The target is a TOBE domain-containing protein from Streptosporangiaceae.

Target sequence: MNHLPGLVSGDRVTVLGQTLPVEGQAPDTAQADVLVRPEAVLVTPDAEGDGIVMVSSFRGSTARLRVRLGDGTEVLADVPGHDSARFAPGTAVRIGLVERPVLVSARSETGAAAAVPEPDVV

Starting nanobody, numbered sequentially like the target: QVQLVESGGGLVQAGGSLRLSCAASGRTDSIAPMAWFRQAPGKEREFVAAVNKGGNEFYADSVKGRFTISRDNAKNTVFLQMNSLKPEDTAVYYCAAQERGRDSDDPDPEYYWGQGTQVTVSS

A model of the two together, with the target as the first chain:
């Protein structure tokens, strides 16, 4: 599960440059944590893309990518396993989200400073 | 086609510094990101650092804060300044570059690789 920073305005949230409907009740705060499953992330090879594949883990029918964006954000994405050769570490990519409502939660203003370490999902 | 030539590798003591260079030649006007990878004996090749066309810099966690990637667009050259070197940094370092897709019908980038330069960090 990805936890991505988003900005809420009304019943919509802007995340990764996309504006999507909030699923359920939108929080009262403008800053939100957007919950996105790896299978809802769209990844396209693009030498001019803003992301770089950091790790590619073959899992059989899928491969899981860890993509880092220019701002330091990391995104987990699942791609078909037969496409894994297109996404070797170091590959430039463009990422997006499936156009559907997303779950959000209120986000701490100083989230990085208040973060409690948890095991990463790779 | 694009050719990449690395230089600057060598033997250095732990705590020391090296600066790697990678010069691109050939059809360089379509190159977008350039990157450094490394491969230690018995390990898989791993990503080290990249700089994209927009100038954004990307670093593996293991080197962030110690290594700096930079690019001289006039000379089509990318550099890797490696400071505070550790024995764990010992590897063959490879330069890589991605070419923009030739047109919108085939957007997949092409990869070019150098031959590698050895970096050995002694304790």
């Amino acid at each position: 599960m990805n936890h991505l920073p988003g900005l809420v305005s009304g019943d919509r949230v802007t995340v990764l440059g996309q504006t999507l409907p909030v699923e359920g009740q939108a929080p009262d705060t403008a800053q939100a944590d957007v919950l996105v499953r790896p299978e809802a992330v769209l990844v396209t090879p693009d030498a001019e893309g803003d992301g770089i594949v950091m790790v590619s883990s073959f899992r059989g029918s899928t491969a899981r990518l860890r993509v880092r964006l220019g701002d330091g954000t990391e995104v987990l994405a699942d791609v078909p396993g037969h496409d894994s050769a297109r996404f070797a570490p170091g590959t430039a990519v463009r990422i997006g989200l499936v156009e559907r409502p997303v779950l959000v939660s209120a986000r701490s203003e100083t989230g990085a400073a208040a973060a409690v370490p948890e095991p990463d999902v790779v | 086609q694009v050719q990449l030539v690395e230089s600057g590798g060598g033997l250095v003591q732990a705590g020391g510094s090296l600066r790697l260079s990678c010069a691109a030649s050939g059809r360089t006007d379509s190159i977008a990101p350039m990157a450094w990878f490394r491969q230690a004996p018995g390990k898989e090749r791993e990503f080290v650092a990249a700089v994209n066309k927009g100038g954004n810099e990307f670093y593996a966690d293991s080197v962030k804060g110690r290594f700096t990637i930079s690019r001289d667009n006039a000379k089509n050259t990318v550099f890797l300044q490696m400071n505070s070197l550790k024995p764990e940094d010992t590897a063959v370092y490879y330069c890589a570059a991605q070419e923009r897709g030739r047109d919108s019908d085939d957007p997949d980038p092409e990869y070019y690789w150098g031959q590698g330069t050895q970096v050995t960090v002694s304790s």

All structures and outcomes here are a model's predictions, not lab measurements.

## Trial 1: A50S, Q98A, P109R

The starting nanobody is the reference. Its A50 grazes target I52, Q98 hydrogen-bonds to the backbone of target G90 and A92, and P109 rests on target P45. Replacing all three is predicted to be severely damaging. No reliable pose emerges. Alanine cannot make glutamine's side-chain hydrogen bonds, which may matter, but no replacement is isolated.

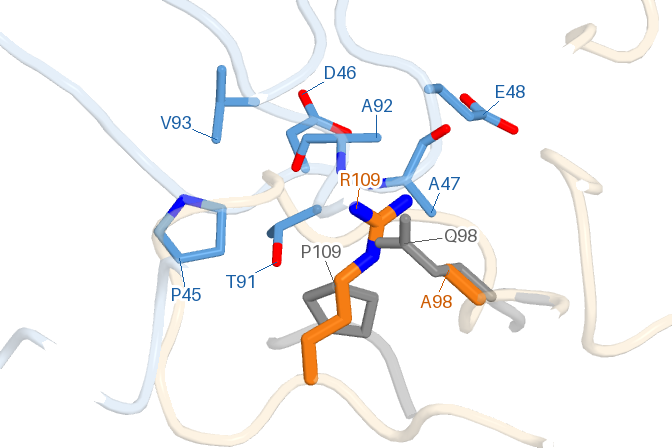
P109R and Q98A overlaid on the reference pose near target P45, A47 and A92, with old side chains gray, new ones orange and target residues blue. Throughout, dashed lines are the polar contacts of just the one model drawn; the text counts only contacts that most of the models share.

## Trial 2: D108A

D108, in CDR3, forms a salt bridge with target R86. The change to alanine is predicted to be tolerated, and the reference stands. A108 has no lasting target contact, so this bridge seems dispensable.

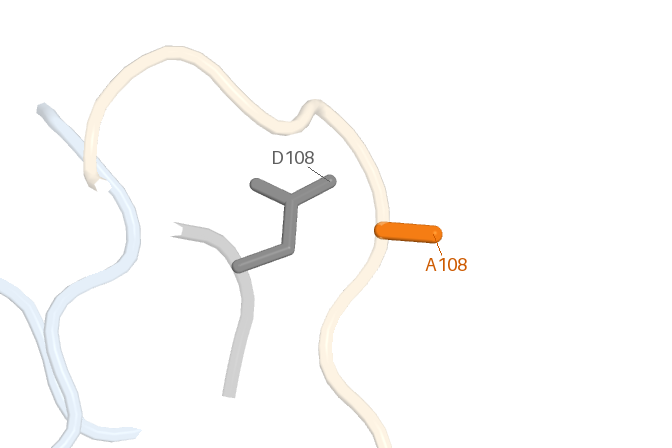
D108A, with the old binder overlaid on the new pose and no target residue close enough to draw.

## Trial 3: K53I, P109W, Y111V

The binder's K53 pairs with target E48, while P109 and Y111 lie against target P45 and T91. By the model, the variant is far less likely to bind, and it cannot be placed reliably. The lost charge, the added bulk at 109 or the missing ring at 111 could each contribute.

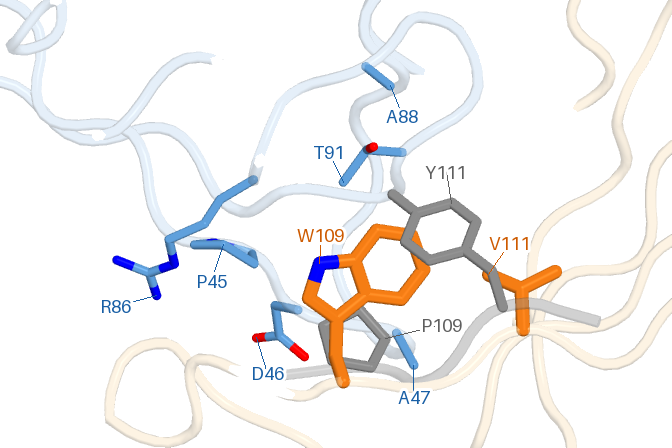
P109W and Y111V near target P45, R86 and T91.

## Trial 4: N52L, R100K

N52, in CDR2, only brushes target G49 and D50. R100, in CDR3, lies against target E48 and forms a salt bridge with it. The score is essentially unchanged, so neither replacement is kept. L52 contacts target D50 and I52, and binder P33 reaches target A92. K100 preserves the bridge, suggesting that either positive side chain can serve.

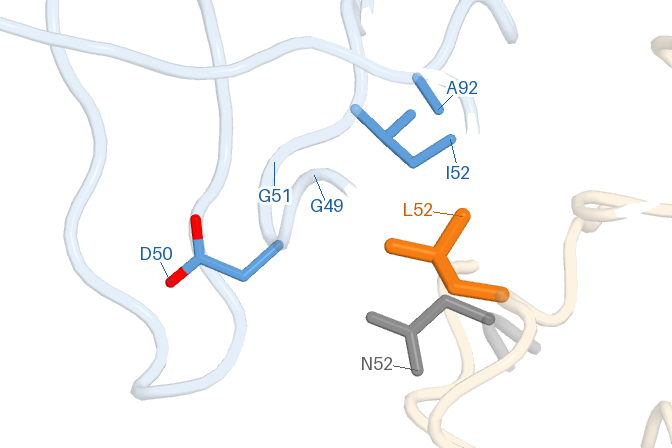
N52L near target G49, D50 and I52.

## Trial 5: K53W, F58Q

Both positions are in CDR2: K53 bridges to target E48, and F58 sits against target I52, R68, L69 and G70. The result is a large predicted loss, with no dependable pose. A charge pair and a nonpolar ring go together, so their effects cannot be separated.

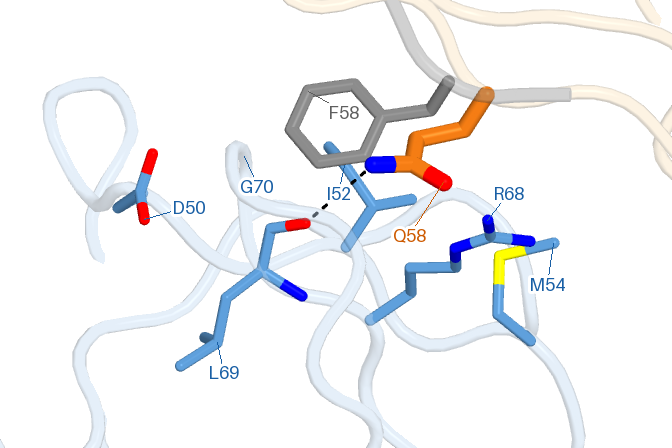
F58Q near target I52, R68, L69 and G70.

## Trial 6: F58R

This time only F58 changes, at its seat on target I52, R68, L69 and G70. The variant is far inferior by the score, and the model settles on no pose. Arginine probably suits this patch poorly, because it trades a flat nonpolar ring for a positive charge beside target R68.

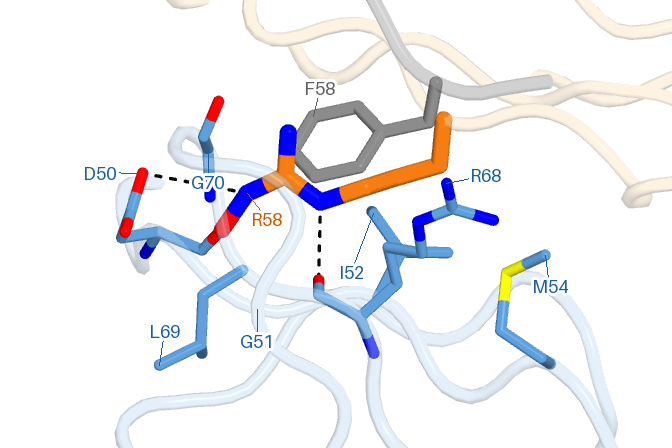
F58R near target I52, M54, R68 and L69.

## Trial 7: G101V

G101, in CDR3, has no persistent contact with the target. Valine here is predicted to be advantageous, and the variant becomes the reference. V101 makes no steady contact either, but binder P33 now meets target A92, and D105 and D106 gain backbone hydrogen bonds to target R94 and R86, respectively. Valine allows fewer backbone conformations than glycine, so it may hold the loop in a useful shape.

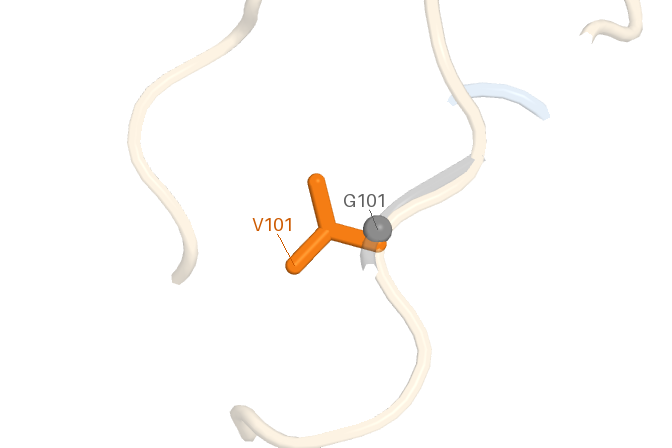
G101V, with no target residue close enough to draw.

## Trial 8: Q98H, P109L

In the new reference, Q98 touches target A47 and A92 and hydrogen-bonds to the A92 backbone. P109 contacts target P45, R86 and T91. The modelled interface deteriorates, and both replacements are dropped.

H98 still touches target A47 but bonds to the G90 backbone instead, while L109 spreads over target P45, D46, A47 and A92. Binder D105, D106 and P107 lose their backbone hydrogen bonds to target R94 or R86. A shift of the loop may outweigh the new packing.

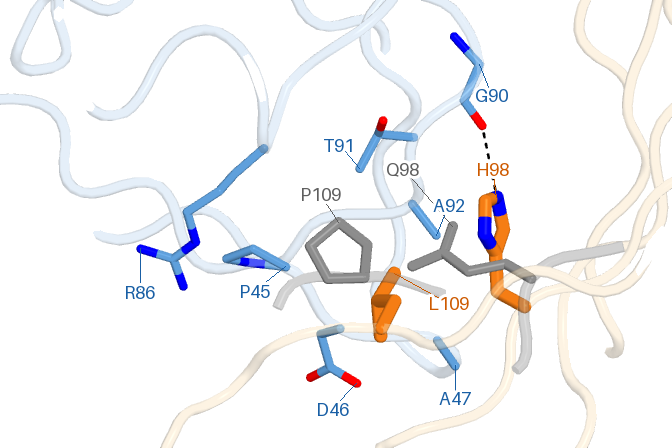
P109L and Q98H near target P45, A47, G90 and A92.

## Trial 9: D29F, A32G, E99V

In CDR1, D29 has no steady target contact and A32 rests on target A47, which E99 of CDR3 just grazes. The combination is a predicted loss and is not kept.

G32 hardly reaches A47, and neither F29 nor V99 holds a contact. Binder P33 gains target I52 and Y111 gains target G90, but K53, F58 and Q98 lose packing against target E48, G70 and A47, respectively. These scattered changes do not identify a cause.

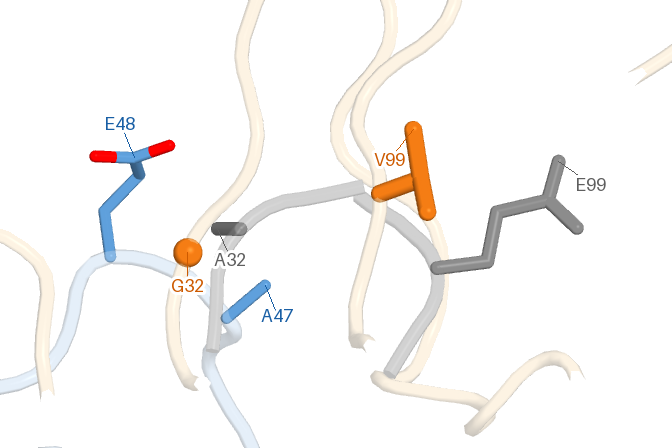
A32G and E99V near target A47 and E48.

## Trial 10: E99V, Y111W

E99 skims target A47, and Y111, in CDR3, hydrogen-bonds to target T91. With both replaced, the design is more likely to bind, by the model, and becomes the reference.

V99 remains peripheral, while W111 covers target G90 and T91. Binder Q98 gains a hydrogen bond to the G90 backbone and packing on T91, and D108 meets target P45. Some contacts go, including D105's bond to target R94. The broader ring plausibly suits the flat surface around a glycine, though removing the charge at 99 may also help.

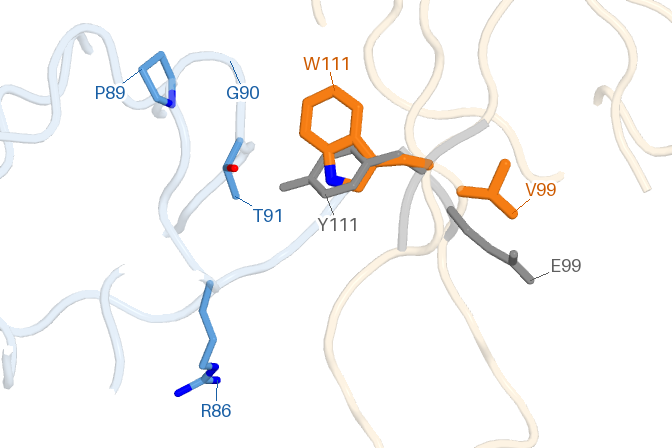
Y111W and E99V near target P89, G90 and T91.

## Trial 11: Q98T, V99Y, R100N

These replacements are consecutive in CDR3. Q98 bonds to the backbone of target G90 and A92, V99 grazes target A47, and R100 pairs with target E48. The variant scores far below the reference and has no trustworthy pose. Threonine may be too short for those backbone bonds, and asparagine cannot form a salt bridge, but neither is tested alone.

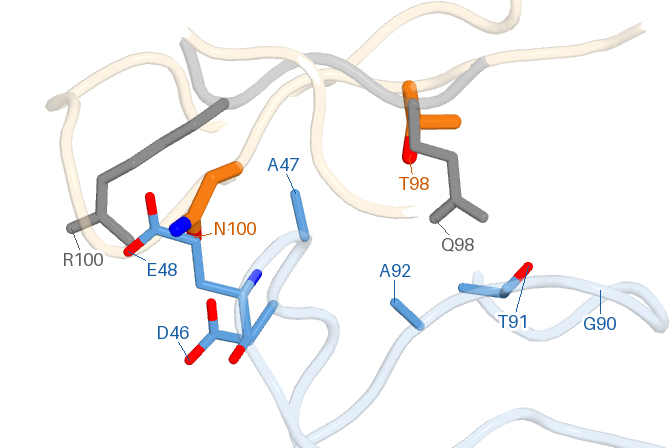
Q98T and R100N overlaid on the reference pose near target E48, G90 and A92.

## Trial 12: N56K, F58R, V99I

Binder N56 lies against target G70, F58 covers the adjoining patch around target I52 and R68, and V99 brushes target A47. A large predicted loss follows, without a reliable pose. F58R was enough for this in trial 6, so little can be inferred about the other replacements.

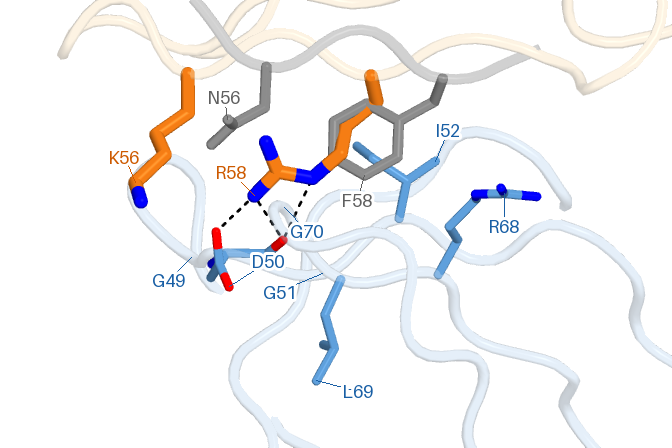
F58R and N56K near target D50, I52, R68 and G70.

## Trial 13: D103S

D103 is a CDR3 residue with no lasting target contact. Serine is predicted to be neutral, and the reference stays. S103 makes no steady contact either. Framework residues F37 and F47 lose packing against target P89 and I52, respectively, at no evident cost.

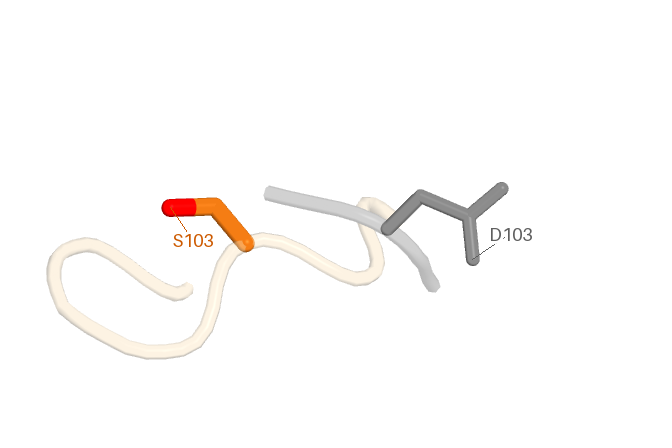
D103S, with the old binder overlaid on the new pose and no target residue close enough to draw.

## Trial 14: A32Y, Y59L, Q98N

Binder A32 rests on target A47 and E48, Y59 skims target M54, and Q98 bonds to the backbone of target G90 and A92. The set is predicted to be very damaging, and the model finds no convincing pose. Asparagine keeps the amide but shortens its reach, while tyrosine may crowd the target loop. Neither explanation is isolated.

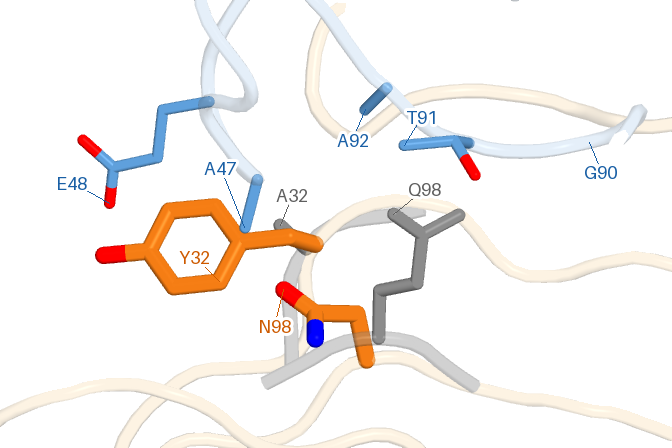
Q98N and A32Y overlaid on the reference pose near target A47, E48, G90 and A92.

## Trial 15: N56L

N56, in CDR2, sits against target G70. With leucine there, the modelled interface deteriorates sharply.

L56 contacts target D50 instead. Binder Q98 loses its bond to target G90, R100 its salt bridge with target E48, and D108 its contact with target P45. New contacts with target R68 and R86 do not compensate. A small polar amide probably fits the exposed backbone at G70 better, and losing it may shift the whole binder.

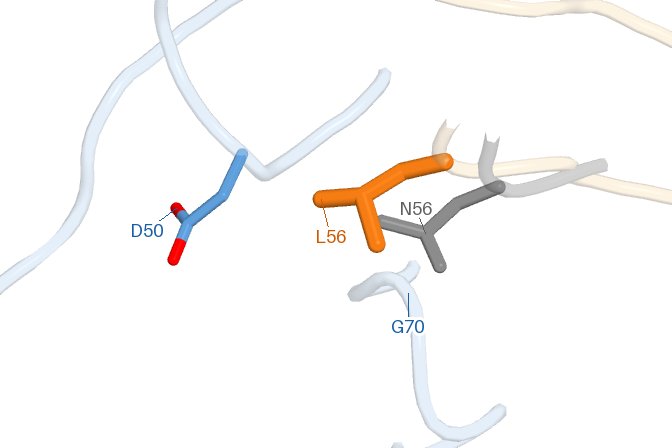
N56L near target D50 and G70.

## Trial 16: F58H

Histidine replaces the binder's phenyl ring on target I52, R68, L69 and G70. By the model, binding becomes much less likely, and no dependable pose remains. Histidine is aromatic but smaller and more polar. Taken with F58R, this suggests that the patch needs a broad nonpolar surface.

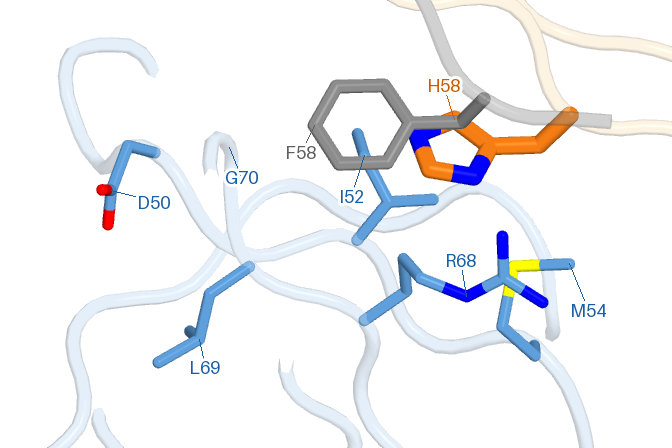
F58H near target I52, M54, R68 and L69.

## Trial 17: A32G, D103S, P109V

Binder A32 touches target A47 and E48, D103 has no steady contact, and P109 rests on target A47. The variant is superior by the score, and all three replacements are kept.

G32 only grazes A47 and S103 stays free, while V109 lies along target P45, D46 and A47. Binder P33 gains target I52, and target R86 gains a salt bridge from D106 and a backbone hydrogen bond from P107. Binder F47 and D108 lose packing on target I52 and P45, respectively. Valine's compact branch may fit this loop well. However, only D103S has been tested alone, with no effect, so the credit cannot be assigned.

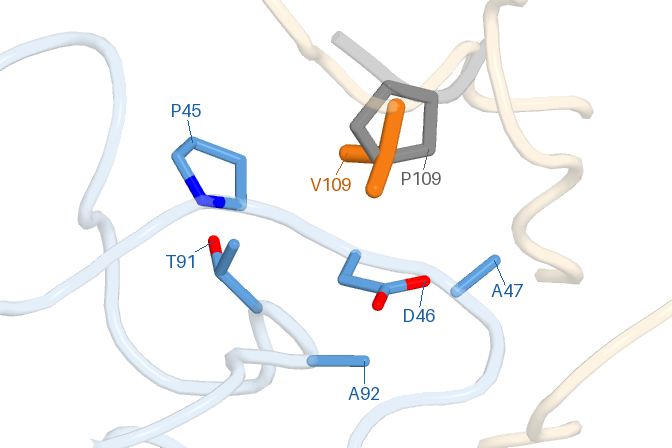
P109V near target P45, D46 and A47.

## What the predictions favor

The best design carries A32G, E99V, G101V, D103S, P109V and Y111W. It is far superior to the start by the score, and its interface is predicted with confidence.

Final sequence: QVQLVESGGGLVQAGGSLRLSCAASGRTDSIGPMAWFRQAPGKEREFVAAVNKGGNEFYADSVKGRFTISRDNAKNTVFLQMNSLKPEDTAVYYCAAQVRVRSSDDPDVEWYWGQGTQVTVSS

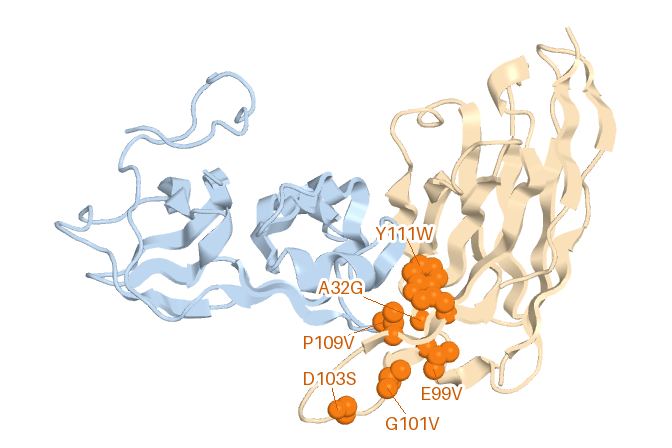
The final complex, with the target pale blue, the binder pale orange and side chains that differ from the start as orange spheres.

The predictions favor phenylalanine at binder position 58, against target I52, M54, R68, L69 and G70, with asparagine at 56 to hydrogen-bond to the G70 backbone. Binder P33 and F47 supply further nonpolar packing.

In CDR3, they favor glutamine at 98, reaching the backbone of target G90 and A92, and a positive side chain at 100 facing target E48. The best design also has valine at 109 along target P45 to A47, tryptophan at 111 over target G90 and T91, and aspartates facing target R86, although D108 seems dispensable in the starting design. Valine at 101 appears to help indirectly.

The clearest things to avoid are polar or charged replacements at 58 and leucine at 56. Replacing Q98 also looks risky: every variant that does so is a predicted loss, though always alongside other changes.